# A nanobody against a bacterial PAS domain protein

The target was a bacterial PAS domain S-box protein, possibly just one domain of the full chain. Its binding site centered on two loop segments, bordered by short helices and neighboring strands. The binder was a nanobody, with three binding loops, CDR1, CDR2 and CDR3.

Target sequence: MTLDTGDLSLEQLNAMLLAIPMDLTFTDENDITRYYSEREDLIFSRDPDLIGTDVRDCHSDKSLPGVEQMLGDLKSGKHDYFEAWRDNHNGRFIHTRYIAARDSSGKFVGCLETTQDVTEIRGLAGNKDAL

Starting nanobody: EVQLVESGGGLVQPGGSLRLSCAASGRTDNLYAMGWFRQAPGQEREFVALIFWSSGRADYSDSAKGRFTISRDNAKNTVYLQMNSLKPEDTGVYFCAASFSMDFFYDYWGQGTQVTVSS

Residues are numbered sequentially along each chain, not by an antibody numbering scheme. All structures and binding effects described here were computed rather than measured in a laboratory. Each variant was built on, and compared with, the best design up to that point, called the parent sequence.

## CDR1 and CDR2 beside the target's Asp47

In terms of binding, Ser55Phe was predicted to be a large step backward from the parent sequence. The binder's Ser55, in CDR2, had hydrogen-bonded to the target's Asp47 and, through its backbone, to both Asp47 and Asp49. The variant could not be placed reliably on the target, plausibly because a bulky ring with no hydroxyl did not suit this close, acidic spot.

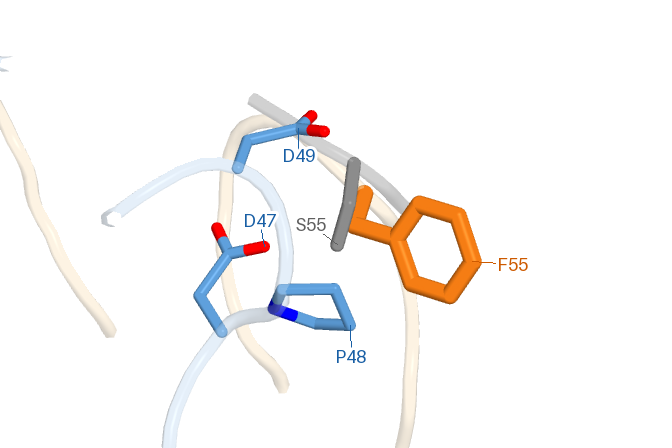
Ser55Phe near the target's Asp47, Pro48 and Asp49, with the old side chain gray, the new one orange and target residues blue. Dashes in these pictures mark polar contacts in a single prediction; the text counts only contacts that most of the models share.

With Trp53Arg, the binder was expected to bind more tightly, and this variant became the parent sequence. Trp53 in CDR2 had only grazed the target's Asp47, and arginine made no lasting contact. The binder's Asn30 and Tyr32 even drew away from the target's Asp57 and Cys58, respectively. Direct contacts did not explain the gain, although a positive charge may have suited the acidic surface from a distance.

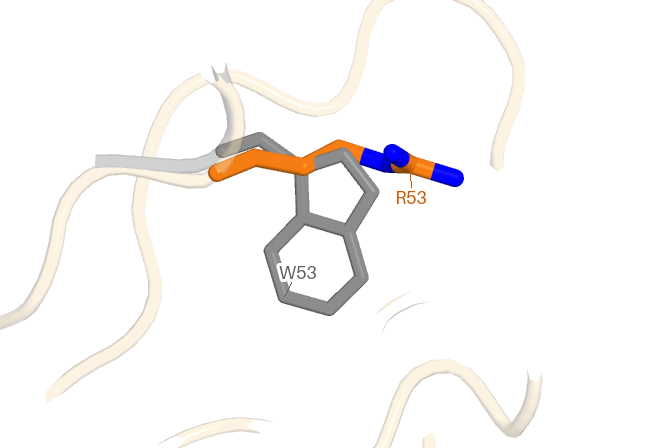
Trp53Arg, with no target residue near enough to be drawn.

Tyr32Asn probably left the binder holding the target far less tightly. In CDR1, Tyr32 had hydrogen-bonded to the backbone of the target's Asp47 while resting against that residue and Leu50. No dependable complex emerged with asparagine, which can form hydrogen bonds but presumably lacked the reach and broad packing surface of tyrosine.

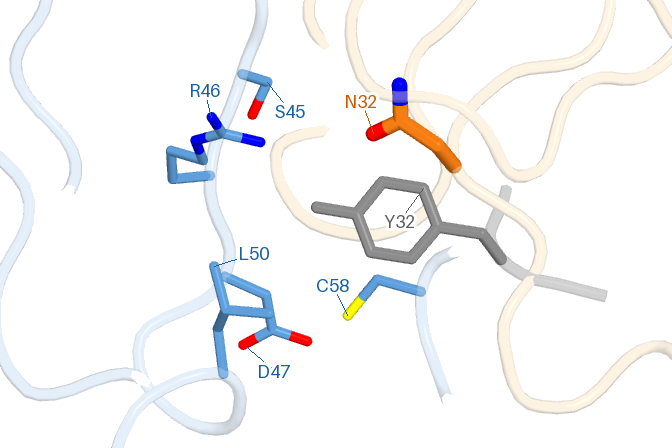
Tyr32Asn near the target's Ser45, Arg46, Asp47, Leu50 and Cys58.

Predicted affinity following Ser55Arg turned out much lower. Arginine might seem a natural partner for the target's Asp47 and Asp49, where the serine had sat, yet the model found no convincing binding arrangement. Together with the phenylalanine result, this suggested that position 55 had little room for a large side chain, even one of complementary charge.

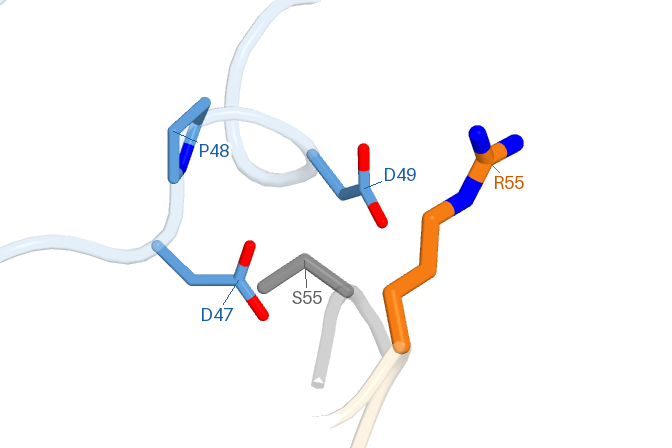
Ser55Arg beside the target's Asp47, Pro48 and Asp49.

## CDR3 and its neighboring loop

Introduced into the binder, Phe105Trp gave a computed affinity that was essentially conserved. Phe105 in CDR3 had lain against the target's Arg86, whereas tryptophan leaned on its Phe44. One packing contact seemed to have been traded for another of similar value, and the parent sequence kept phenylalanine.

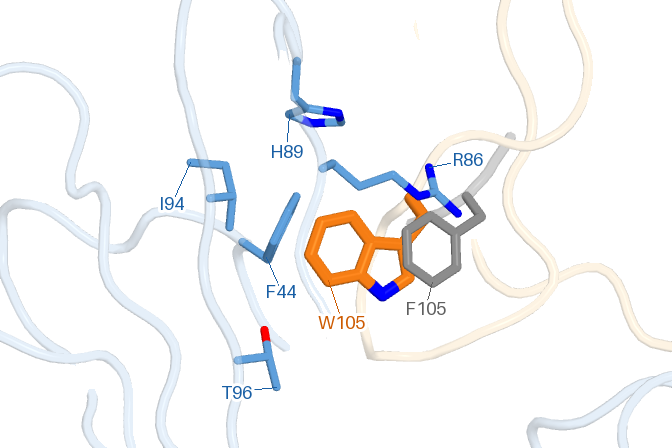
Phe105Trp among the target's Phe44, Arg86, His89, Ile94 and Thr96.

In terms of binding, Ser101Asp was a predicted improvement and was carried forward. Ser101 in CDR3 had only brushed the target's Cys58 and His59. Aspartate packed against His59 and hydrogen-bonded to it and to the target's Ser63, so its carboxylate probably helped by reaching polar partners that serine had not. Next door, the binder's Phe100 shifted its backbone hydrogen bond from the target's His59 to Ser60.

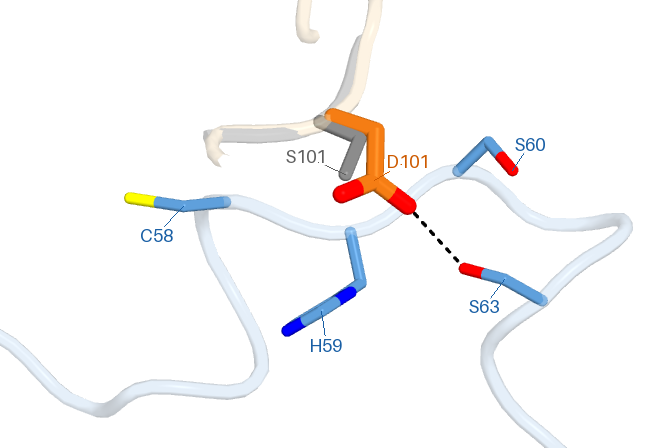
Ser101Asp beside the target's Cys58, His59, Ser60 and Ser63.

With Phe52Asp + Ser55Gly + Asp101Ser, the binder was expected to bind far less tightly, and no reliable complex was obtained. Phe52 in CDR2 had covered the target's Ser45, Arg46 and Asp47, so aspartate there removed a ring and brought like charges together. Glycine at 55 removed a hydrogen-bonding hydroxyl, and serine at 101 undid the preceding gain. The loss could not be assigned to any one replacement.

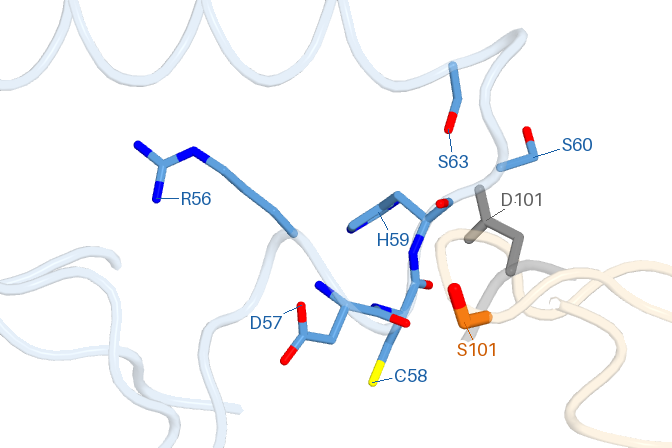
Asp101Ser, with the variant laid onto the earlier design's pose, near the target's Asp57, Cys58, His59, Ser60 and Ser63.

Asp103Asn + Phe104Leu + Phe105Ser probably left the binder gripping the target more tightly, and all three CDR3 replacements entered the parent sequence. Asp103 had formed a salt bridge with the target's Arg46 and a hydrogen bond with Tyr98, but sat close to the like-charged Glu113. Neutral asparagine hydrogen-bonded to both Arg46 and Glu113, packed against Phe44, and bonded to Arg86 through its backbone. An amide can both donate and accept hydrogen bonds, a plausible fit between opposite charges.

The binder's Leu104 preserved the packing against the target's Phe44, and Ser105 hydrogen-bonded to Arg86 where a ring had rested. Meanwhile, the binder's Asp101 lost its hydrogen bonds, and Phe100 returned to the backbone of the target's His59. The credit belonged to the combination, since none of these replacements was tested alone.

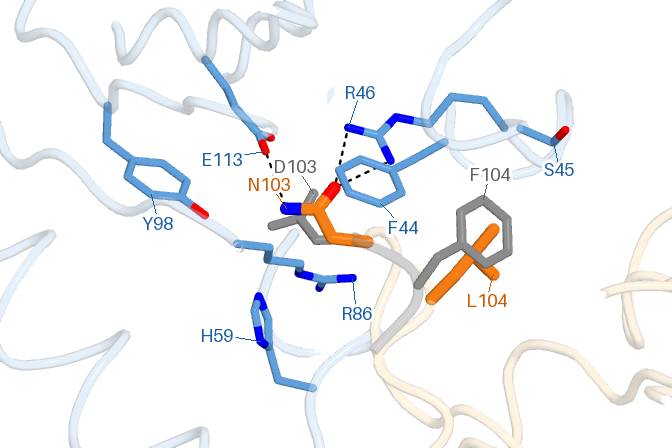
Asp103Asn and Phe104Leu among the target's Phe44, Arg46, Arg86, Tyr98 and Glu113.

## The edges of the site, at the target's Glu38 and Ser60

Modelled affinity following Arg57Lys turned out about the same, so arginine stayed. At this CDR2 position, lysine reproduced the salt bridge to the target's Glu38, the hydrogen bond to the Arg46 backbone and the packing against Pro48, which the binder's Ser55 now also touched. Either long, positive side chain apparently served.

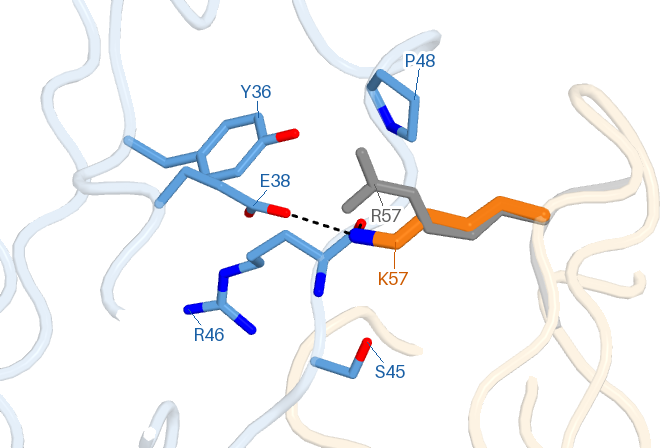
Arg57Lys near the target's Tyr36, Glu38, Arg46 and Pro48.

Introduced into CDR3, Phe100Tyr gave a predicted affinity that was largely unchanged, and it was not adopted. Tyrosine kept the backbone hydrogen bond to the target's His59 and the packing against Ser60, adding some packing against His59. Its hydroxyl found no hydrogen-bond partner on the target, which may be why it offered no advantage.

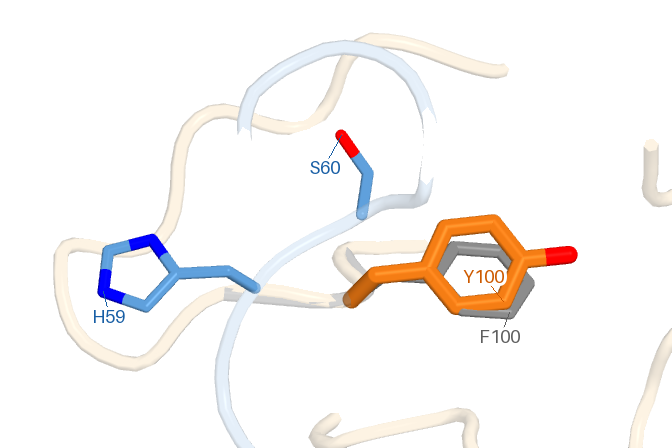
Phe100Tyr beside the target's His59 and Ser60.

In terms of binding, Asp59Lys + Asp101Gly + Asp107Tyr was predicted to be a major setback, with no trustworthy placement on the target. The binder's Asp59, in CDR2, had hydrogen-bonded to the target's Ser45, and lysine could not accept such a bond. In CDR3, Asp101 had by then only skimmed the target, and Asp107 had no persistent contact. Altered charge or loop shape might also have mattered, but the three effects could not be separated.

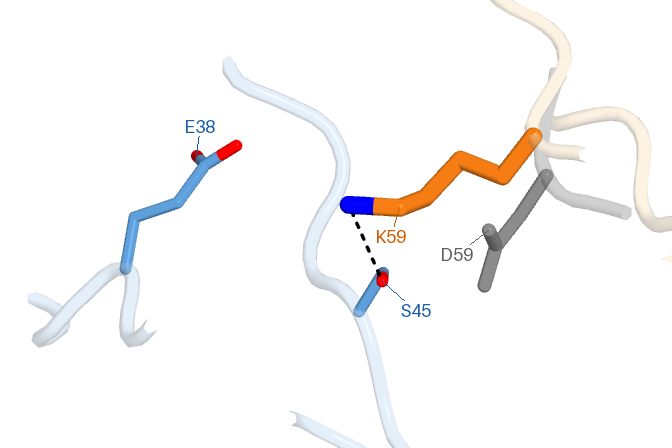
Asp59Lys near the target's Glu38 and Ser45.

## The center, between the target's Arg46 and Cys58

With Phe52Ile, the binder was expected to bind much more weakly, and its position on the target became uncertain. Isoleucine is hydrophobic too, but its branched shape probably could not replace a flat ring lying across the target's Ser45, Arg46 and Asp47. This variant showed that changing position 52 alone could undo the predicted complex.

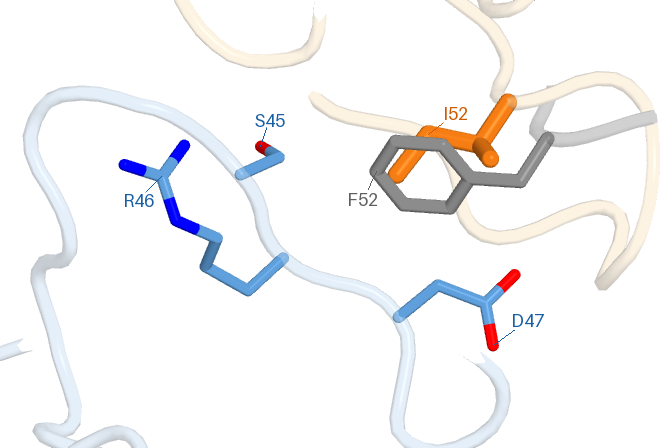
Phe52Ile against the target's Ser45, Arg46 and Asp47.

Asp101Lys probably left the binder attached less tightly. Aspartate had lightly touched the target's Cys58 and His59, and lysine made similarly faint contact with Cys58 and Ser63. The binder's Leu104 gained packing against the target's Ser45, but Met102 lost its backbone bond to Cys58 and Ser105 its bond to Arg86. A long, positive side chain may have unsettled CDR3 where a short, acidic one suited it.

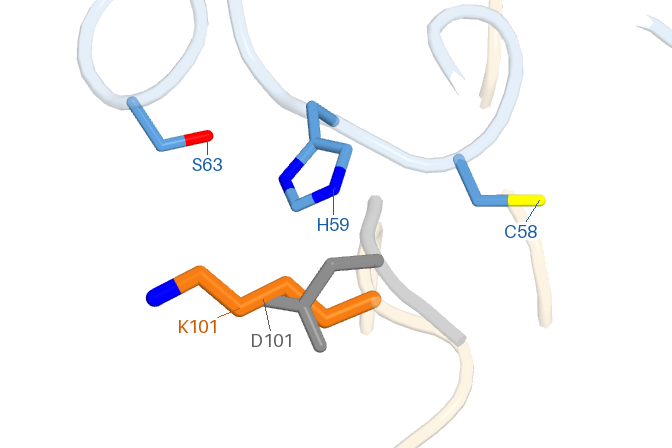
Asp101Lys near the target's Cys58, His59 and Ser63.

Computed affinity following Met102Val turned out lower. Like methionine, valine at this CDR3 position packed against the target's Arg46, Leu50 and Cys58 and made backbone hydrogen bonds to Arg46 and Cys58. Only the bond from the binder's Arg57 to the target's Arg46 backbone disappeared. The contacts thus explained little, though the shorter valine may have filled the space less completely.

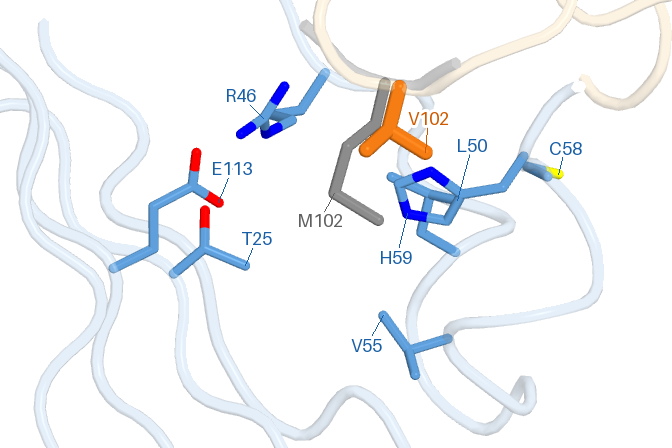
Met102Val among the target's Thr25, Arg46, Leu50, Val55 and Cys58.

Introduced into CDR1, Tyr32Gly gave a predicted affinity that was severely compromised. Tyrosine's contacts with the target's Asp47 and Leu50 vanished with its side chain. The binder's Phe100 and Met102 also lost their backbone bonds to the target's His59 and Cys58, suggesting that the tyrosine had helped seat CDR3.

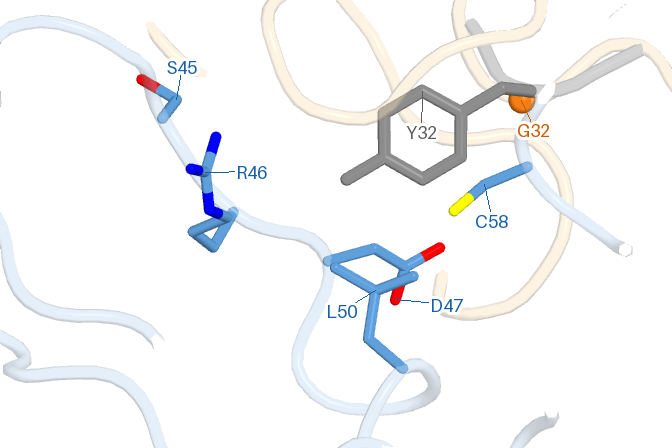
Tyr32Gly near the target's Arg46, Asp47, Leu50 and Cys58.

In terms of binding, Phe100Leu was a predicted step backward. Leucine still packed against the target's Ser60 but lost the backbone bond to His59. The binder's Asn103 let go of the target's Phe44 and Arg46, and Arg57 switched its hydrogen bond from the Arg46 backbone to Tyr36. Since tyrosine had been tolerated here, an aromatic ring probably helped position the loop.

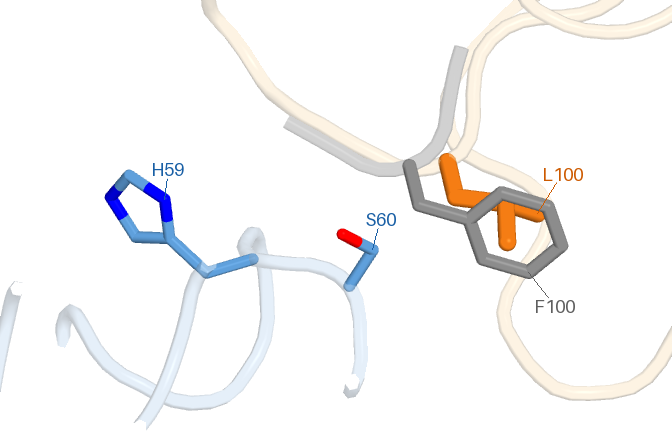
Phe100Leu beside the target's His59 and Ser60.

With Tyr32Arg, the binder was expected to bind far less tightly. Arginine abandoned the target's Asp47 and Leu50, instead bonding to the Asp57 backbone and packing against Cys58. Although the binder's Leu104 gained contact with the target's Ser45, Phe100 lost its bond to His59, and Met102 and Asn103 lost their packing against Arg46 and Phe44, respectively. Like asparagine and glycine, arginine apparently could not reproduce tyrosine's fit.

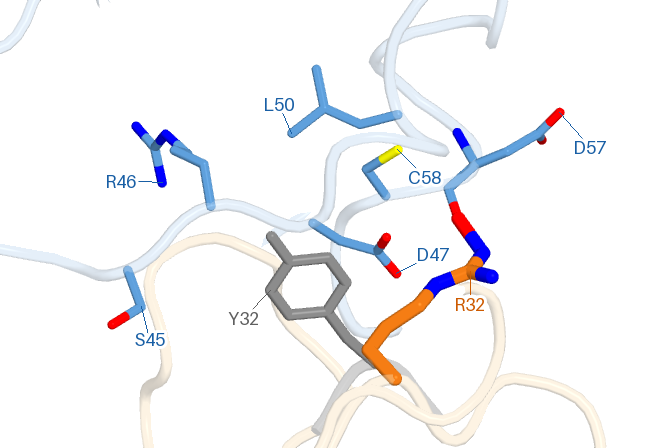
Tyr32Arg among the target's Asp47, Leu50, Asp57 and Cys58.

## The whole interface

The best design carried Trp53Arg + Ser101Asp + Asp103Asn + Phe104Leu + Phe105Ser. It was predicted to bind far better than the starting nanobody, with moderate confidence in the modelled interface.

Final nanobody: EVQLVESGGGLVQPGGSLRLSCAASGRTDNLYAMGWFRQAPGQEREFVALIFRSSGRADYSDSAKGRFTISRDNAKNTVYLQMNSLKPEDTGVYFCAASFDMNLSYDYWGQGTQVTVSS

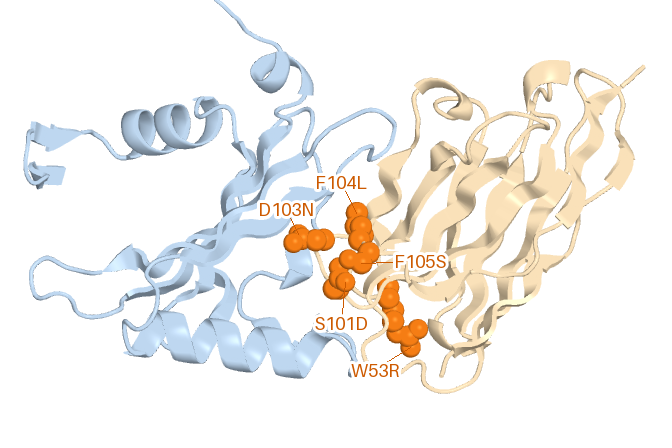
The final complex, with the target pale blue, the binder pale orange and side chains that differ from the start as orange spheres.

The predictions favored a binder that covered the target's Ser45 to Leu50 stretch with tyrosine at position 32 and phenylalanine at 52, placed a small serine at 55 against the target's aspartates, and offered arginine or lysine at 57 to Glu38. The binder's Arg27, Ser54 and Asp59 supplied further polar contacts, though none was tested alone, and arginine was preferred to tryptophan at 53.

In CDR3, they favored an aromatic ring at 100, aspartate at 101 and methionine at 102, keeping the backbone paired with the target's Cys58 and His59. Asn103, Leu104 and Ser105 were favored as a set facing the target's Phe44, Arg46, Arg86 and Glu113. The changes to avoid, on these predictions, were bulk at 55, lysine at 101, valine at 102, and loss of the rings at 32, 52 or 100.